A lone isoleucine sits among the charged and polar side chains of a helix in this bacterial NUDIX hydrolase. That helix and its neighbouring loops were the target for a nanobody. All structures and binding outcomes here were computed rather than measured, so they may be mistaken.

Target sequence: MEAGQPRTLAQVAVSRSKSKSESRHGDADVRAAGGVVRRYRGVTHRLEVALVHRPRYDDWSFPKGKRDGKETDQETAIREVAEETGFRCTLGADLGAVSYSDAYGRSKVVRYWVMDLAADEDGETFEPNREVDELRWCRPRQADRLLSYDHDRVLLDRLKQVRA

Starting nanobody: QVQLQESGGGLVQPGGSLRLSCAASGRGFSVFTMGWFRQAPGKGREFVASISRNGGTTDYTDSVKGRFTISRDNAKNTMYLQMNNLKPEDTATYYCARQRLLYTGNSEESYDHWGQGTQVTVSS

This is the structural model for those sequences.
Amino acid sequence: MEAGQPRTLAQVAVSRSKSKSESRHGDADVRAAGGVVRRYRGVTHRLEVALVHRPRYDDWSFPKGKRDGKETDQETAIREVAEETGFRCTLGADLGAVSYSDAYGRSKVVRYWVMDLAADEDGETFEPNREVDELRWCRPRQADRLLSYDHDRVLLDRLKQVRA
Amino acid sequence: QVQLQESGGGLVQPGGSLRLSCAASGRGFSVFTMGWFRQAPGKGREFVASISRNGGTTDYTDSVKGRFTISRDNAKNTMYLQMNNLKPEDTATYYCARQRLLYTGNSEESYDHWGQGTQVTVSS
Repeated sequence: MEAGQPRTLAQVAVSRSKSKSESRHGDADVRAAGGVVRRYRGVTHRLEVALVHRPRYDDWSFPKGKRDGKETDQETAIREVAEETGFRCTLGADLGAVSYSDAYGRSKVVRYWVMDLAADEDGETFEPNREVDELRWCRPRQADRLLSYDHDRVLLDRLKQVRA
Repeated sequence: QVQLQESGGGLVQPGGSLRLSCAASGRGFSVFTMGWFRQAPGKGREFVASISRNGGTTDYTDSVKGRFTISRDNAKNTMYLQMNNLKPEDTATYYCARQRLLYTGNSEESYDHWGQGTQVTVSS
């Protein structure tokens, strides 16, 4: 359980340092990247975002994970979303970083991007795996209620700012 | 975190056949384009074949077209290379590899996860 979310005192405004994306959060113990995967459904084009459930923590969050090898943060985000959700996505707007303490007390910085499903992707290919056992497409209000952590809810606000 | 393990190599006579397997561990196998590369002694690693995530698109280097067939079984997290009518020139260590997302093409640099390799030797 991310009980340390009240530790939002370390919560950070959106970081746009592209050449040294981790510089404002440079002392973070853990660096990761992820995606707010969106789709538009129905005749009214209602926005939905994909949330994932992790059985280890019994929590709901956006898909994310740590860098692998010499990946950029963008490459990490795309790969982790693909591995966790089964969706191939295209990278959209930069939503910046959020920072918090993880369940082990380590400082963590996660970069997020808006992501859209690739043209040949229908959003229905999710299969449970060891790290993620459920995926739910949620409208923003539903996502706000379902997300386990305030630092993830910030991304919903940022998403509103880039939708126009 | 993904680990790739090749198997099925060995010694075979010219004109013979072998089937290579590549078992993938970890998550997300069905999302990625996969490929086979090979490296003969003293040479660079060269592209052999690739297969898209759903098996719908395949590509082959010219020297193996018509003789080699790449396939995959996403339910088993496994990719295969059926090699028929083998020639001495096919002697090499064969590697399976996973293509980086957002990259295309047959260059070694577009792949970022590699198996340890399996030896194929077509009799001298």

Residues are numbered sequentially along each chain, without an antibody numbering scheme. At the start, the binder's CDR3 lay against target Glu75, Ile78 and Arg79, CDR1 covered the helix end around Glu83, and CDR2 reached Arg88 and Glu121.

## Leu102Phe

Model output for Leu102Phe showed essentially unaltered binding. In CDR3, Leu102 had rested on target Ile78, and phenylalanine kept that contact while reaching Arg88 and Cys89. The position apparently tolerated a larger hydrophobic group without profiting from it. The starting design remained the running best.

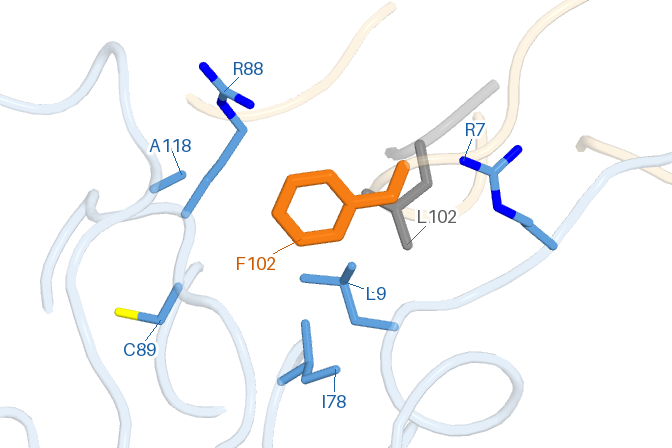
Leu102Phe near target Ile78, Arg88 and Cys89, with the old side chain gray, the new one orange and target residues blue. Throughout, dashed lines are the polar contacts of just the one model drawn; some don't hold up in repeat predictions, and the text doesn't count them.

## Phe32Tyr and Arg53Asp

The Phe32Tyr, Arg53Asp form was predicted to grip the target far less tightly, and could not be placed reliably. Phe32 in CDR1 had touched target Glu83. Arg53 in CDR2 had paired with target Glu121 and hydrogen-bonded to the Gly86 backbone. Aspartate would face Glu121 with a like charge, a plausible cause, though the added hydroxyl at 32 may also have mattered. Neither change was kept.

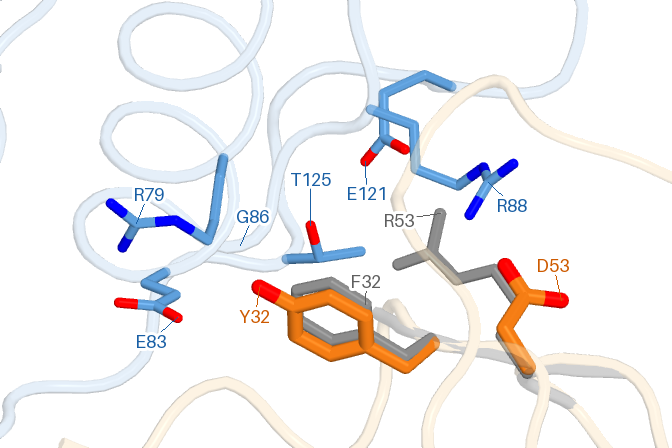
Phe32Tyr and Arg53Asp laid onto the earlier pose, near target Glu83, Gly86, Arg88 and Glu121.

## Gly28Val and Leu102Gly

For predicted binding, Gly28Val with Leu102Gly was strongly detrimental, leaving no dependable pose. Gly28 in CDR1 had only grazed target Glu83. Valine could have restricted that loop's backbone, while glycine at 102 removed a side chain that covered target Ile78. The effects could not be separated, and both changes were dropped.

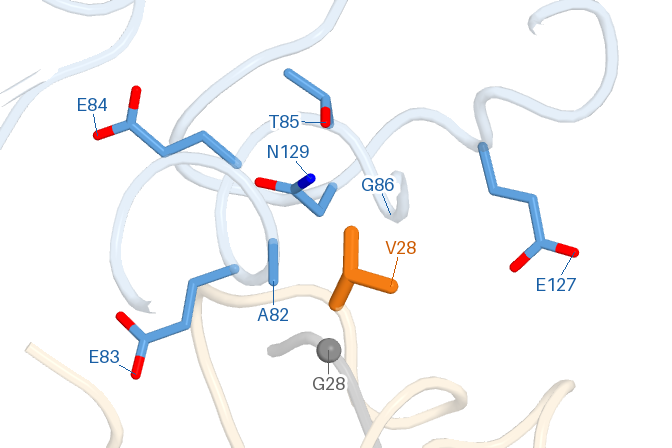
Gly28Val beside target Ala82, Glu83 and Glu84.

## Leu101Tyr

With Leu101Tyr, the modelled binder held the target much less firmly, and its position became uncertain. Leu101 in CDR3 had nestled against target Ile78 and Arg79. A long, rigid ring with a polar tip may have fitted poorly against the helix. Leucine stayed.

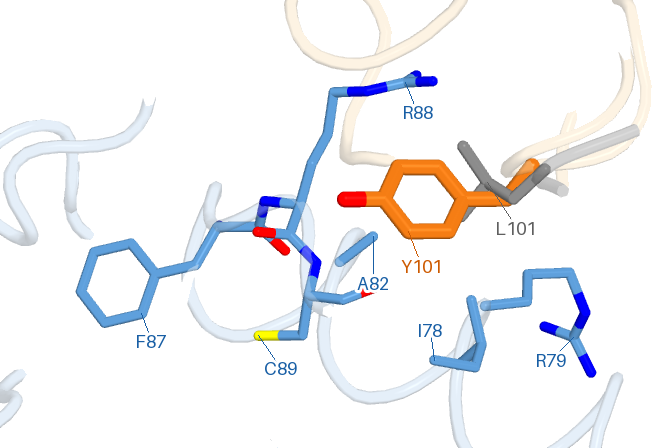
Leu101Tyr laid onto the earlier pose, near target Ile78, Arg79 and Ala82.

## Phe32Glu and Arg53Leu

Model output for Phe32Glu with Arg53Leu showed severely impaired binding and no trustworthy arrangement. Glutamate would put a negative charge where the binder's ring had met target Glu83. Leucine could reproduce neither the salt bridge to target Glu121 nor the side-chain hydrogen bond to Gly86. Either might have been enough, and the pair was discarded.

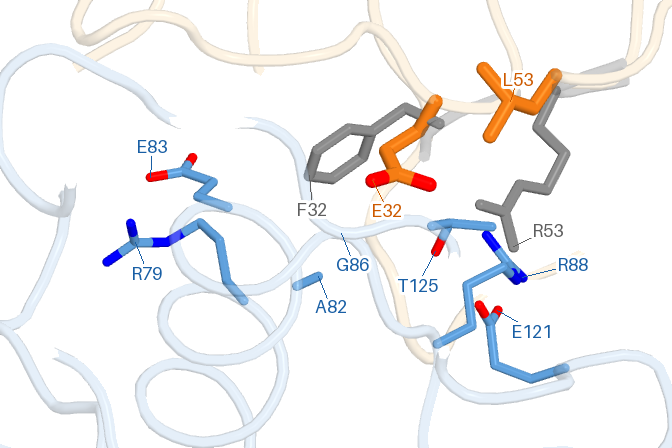
Phe32Glu and Arg53Leu laid onto the earlier pose, near target Glu83, Gly86, Arg88 and Glu121.

## Val31Lys

The Val31Lys form was expected to grip far less tightly, with no convincing pose. Val31 in CDR1 had fitted against target Ala82, Gly86 and Arg88, and its backbone had hydrogen-bonded to Arg88. Lysine was probably too long for this close approach and may have been repelled by the arginine. The starting design still led.

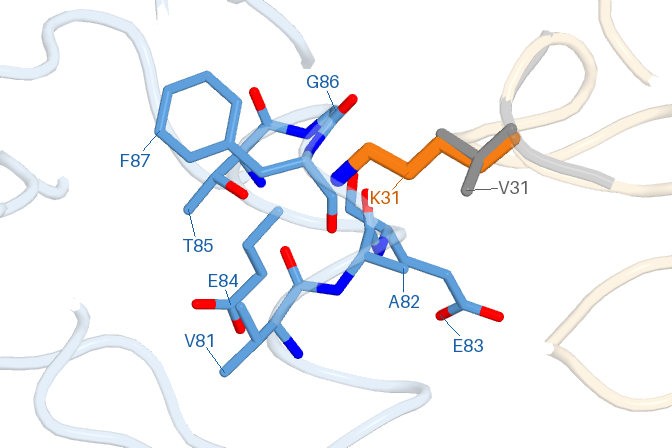
Val31Lys laid onto the earlier pose, beside target Ala82, Gly86 and Phe87.

## Arg27Ile and Gln99Glu

Arg27Ile with Gln99Glu was beneficial for computed binding. Arg27 in CDR1 had formed salt bridges with target Glu80, Glu83, Glu84 and Glu131, but also sat near the like-charged Arg79. Isoleucine gave up all these charge interactions and kept the packing against Glu83, Glu84, Asn129 and Glu131. Position 99 in CDR3 had no consistent target contact before or after, while the backbone of binder Gln1 gained a hydrogen bond to target Asp68.

The salt bridges were evidently dispensable in this combination, perhaps because exposed ion pairs gain little over contact with water. Neither change could be credited alone, and both entered the new running best.

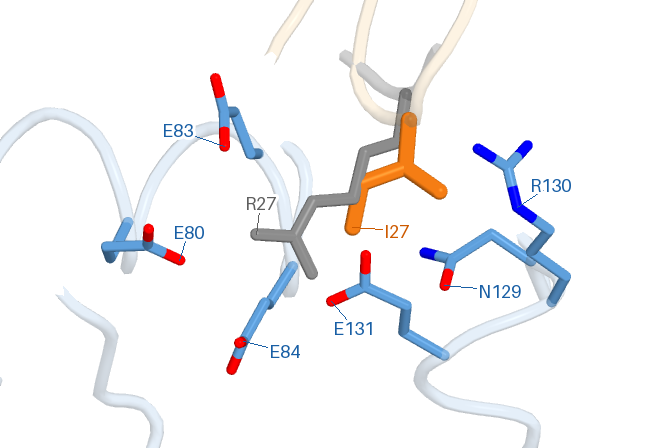
Arg27Ile among target Glu80, Glu83, Glu84, Asn129 and Glu131.

## Leu102Lys

With Leu102Lys, the binder was predicted to hold the target much less firmly and lacked a credible pose. Leu102 had been lying against target Glu75 and Ile78. Although the glutamate offered lysine a possible partner, the result suggested that hydrophobic cover for Ile78 mattered more. The change was rejected.

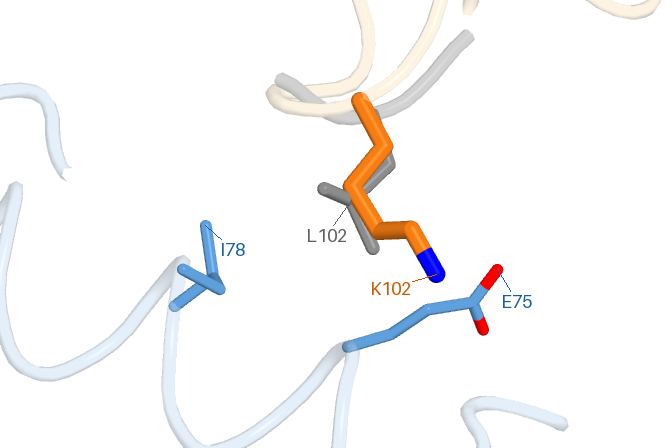
Leu102Lys laid onto the earlier pose, beside target Glu75 and Ile78.

## Leu101Arg

Model output for Leu101Arg showed greatly impaired binding, with the complex poorly defined. In the running best, Leu101 touched target Ile78 and Arg88. Arginine would bring a long, positive side chain near target Arg79 and Arg88, so both fit and charge probably counted against it. It was not kept.

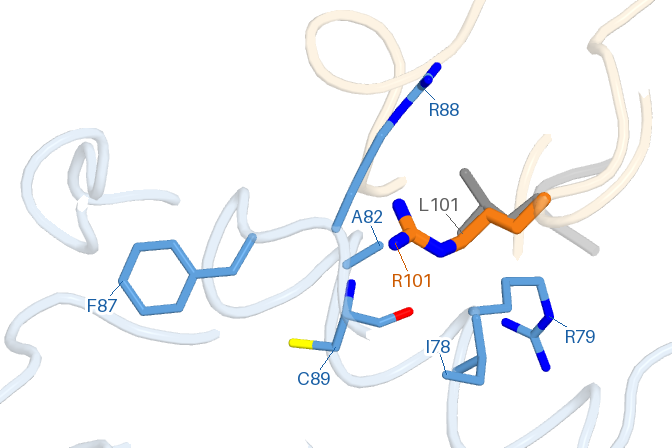
Leu101Arg laid onto the earlier pose, near target Ile78, Arg79 and Arg88.

## Leu101Pro

The Leu101Pro form also gripped far less tightly in the prediction, and no reliable placement emerged. Proline lacks leucine's reach toward target Ile78 and Arg88 and could have bent CDR3. Together with tyrosine and arginine, it suggested that this position needed leucine's shape as well as its nonpolar character. Leu101 was retained.

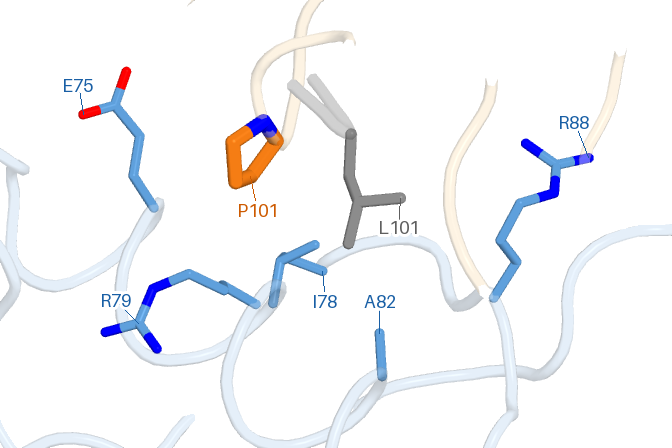
Leu101Pro near target Ile78, Arg79, Ala82 and Arg88.

## Tyr103Trp

As far as modelled binding went, Tyr103Trp was beneficial. Tyr103 in CDR3 had hydrogen-bonded to target Glu75 in the starting design but only brushed it in the running best. Tryptophan restored a hydrogen bond, presumably through its indole NH. Binder Glu99 also gained a salt bridge with target Arg88, and binder Gln1 exchanged its backbone hydrogen bond to target Asp68 for packing. A better-seated loop may explain the gain, and this variant became the running best.

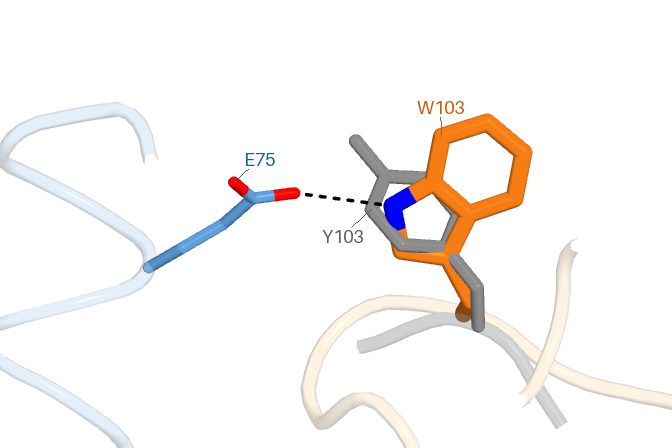
Tyr103Trp beside target Glu75.

## Ile27Pro

With Ile27Pro, the computed hold on the target was far weaker. Proline still touched target Glu83, Asn129 and Glu131 but lost Glu84 and Arg130, and the bridge from binder Glu99 to target Arg88 disappeared. Arginine and isoleucine had both reached Glu84, so proline's short reach or its constraint on CDR1 may have been responsible. Isoleucine stayed.

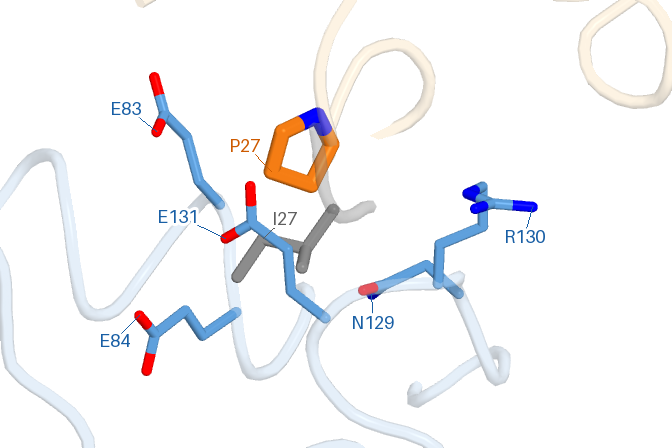
Ile27Pro near target Glu83, Glu84, Asn129, Arg130 and Glu131.

## Asp112Ala

Model output for Asp112Ala showed improved binding. Asp112 in CDR3 had sat close to the like-charged target Glu71, whereas alanine made no lasting target contact. Elsewhere, binder Leu102 gained a backbone-to-backbone hydrogen bond with target Arg7, and Trp103 settled against target Gly4 and Gln5. Removing the repulsion may have helped CDR3 engage the target's N-terminal segment. The change joined the running best.

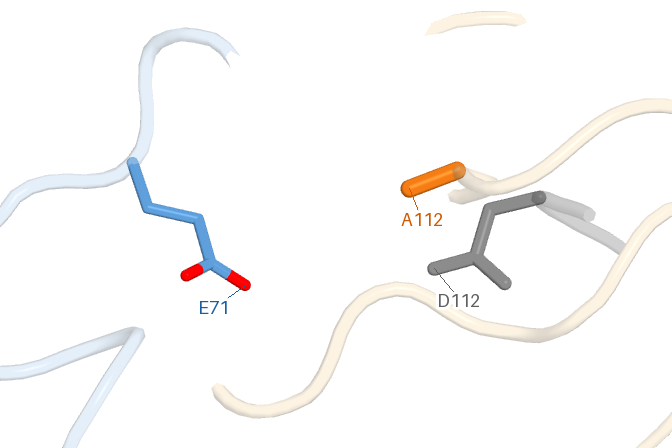
Asp112Ala near target Glu71.

## Arg98Tyr and Trp103Leu

The Arg98Tyr, Trp103Leu form was predicted to grip much less tightly, in a shifted pose. Arg98 in CDR3 had paired with target Glu83 despite the nearby Arg79. Trp103 had hydrogen-bonded to target Glu75 and lain along Gly4, Gln5 and Pro6. Neither replacement kept a stable contact, and the binder also lost its links to target Met1, Arg7 and Arg88. Two likely anchors had gone at once, so their shares were unclear. Both changes were dropped.

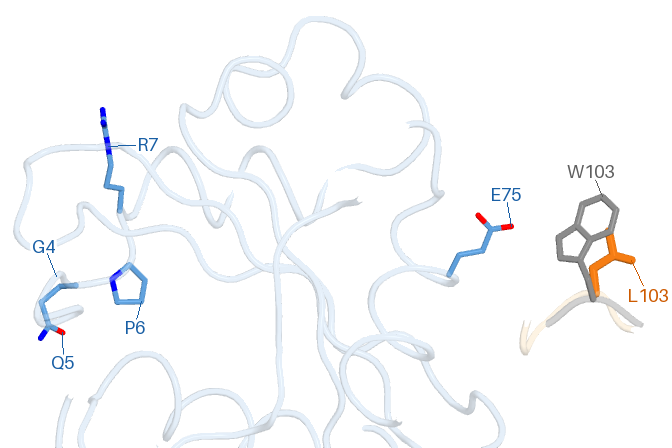
Trp103Leu near target Gly4, Gln5, Pro6 and Glu75.

## Glu99Gln and Leu102Gln

Glu99Gln with Leu102Gln was heavily detrimental to predicted binding. Restoring glutamine at 99 removed the salt bridge with target Arg88. Leu102 had covered target Gln74, Glu75 and Ile78 and bonded to the Arg7 backbone, whereas glutamine only skimmed Ile78. Binder Val31 lost its hydrogen bond to Arg88, and framework Phe47 left target Met1. This fitted a hydrophobic preference at 102, although the lost charge could have contributed. The running best was unchanged.

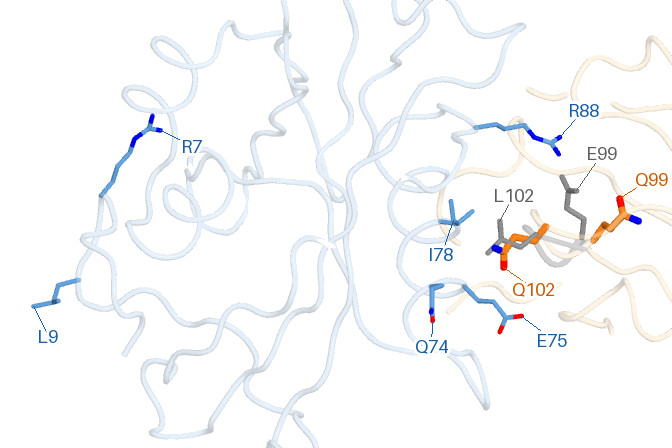
Glu99Gln and Leu102Gln near target Arg7, Gln74, Glu75, Ile78 and Arg88.

## Thr104Gly

With Thr104Gly, the modelled binder held the target about as firmly. Thr104 in CDR3 had made a backbone hydrogen bond with target Gln5 and touched Arg7, and glycine kept neither contact. The Leu102 bond to target Arg7, the Trp103 contact with Gly4 and the Phe47 contact with Met1 also went. The contacts did not explain the tie, unless these N-terminal interactions contributed little. Threonine was retained.

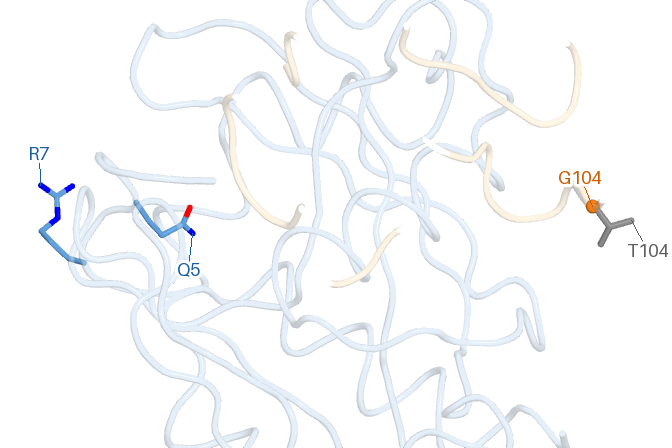
Thr104Gly beside target Gln5 and Arg7.

## What the predictions favored

The best design overall carried Arg27Ile, Gln99Glu, Tyr103Trp and Asp112Ala. It was predicted to bind far better than the start, with a confidently modelled interface.

Final nanobody: QVQLQESGGGLVQPGGSLRLSCAASGIGFSVFTMGWFRQAPGKGREFVASISRNGGTTDYTDSVKGRFTISRDNAKNTMYLQMNNLKPEDTATYYCARERLLWTGNSEESYAHWGQGTQVTVSS

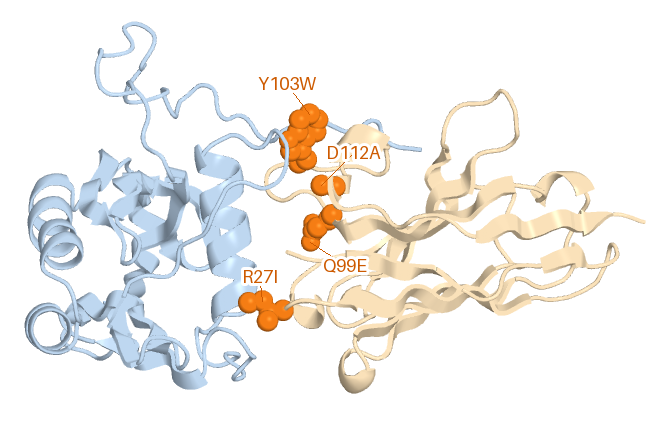
The final complex, with the target pale blue, the binder pale orange and the side chains that differ from the start as orange spheres.

The predictions favored close nonpolar packing against the target's helix: leucine at binder position 101 and leucine or phenylalanine at 102 over Ile78, with a compact valine at 31 against Ala82 and Gly86. Tryptophan at 103 supplied a hydrogen bond to Glu75 and a broad packing face. Isoleucine served at 27 despite its acidic surroundings, though it was introduced only alongside Glu99.

Around this core, the favored design paired binder Arg53 with target Glu121, Arg98 with Glu83, Glu99 with Arg88 and Arg100 with Glu75, and kept Phe32 against the helix. None of these was tested alone. Contacts with the target's N-terminus appeared more negotiable.

The predictions argued against an acid at 112 near target Glu71, lysine at 31 or 102, proline at 27 or 101, and tyrosine or arginine at 101. They favored preserving the snug hydrophobic fit while removing a nearby charge conflict.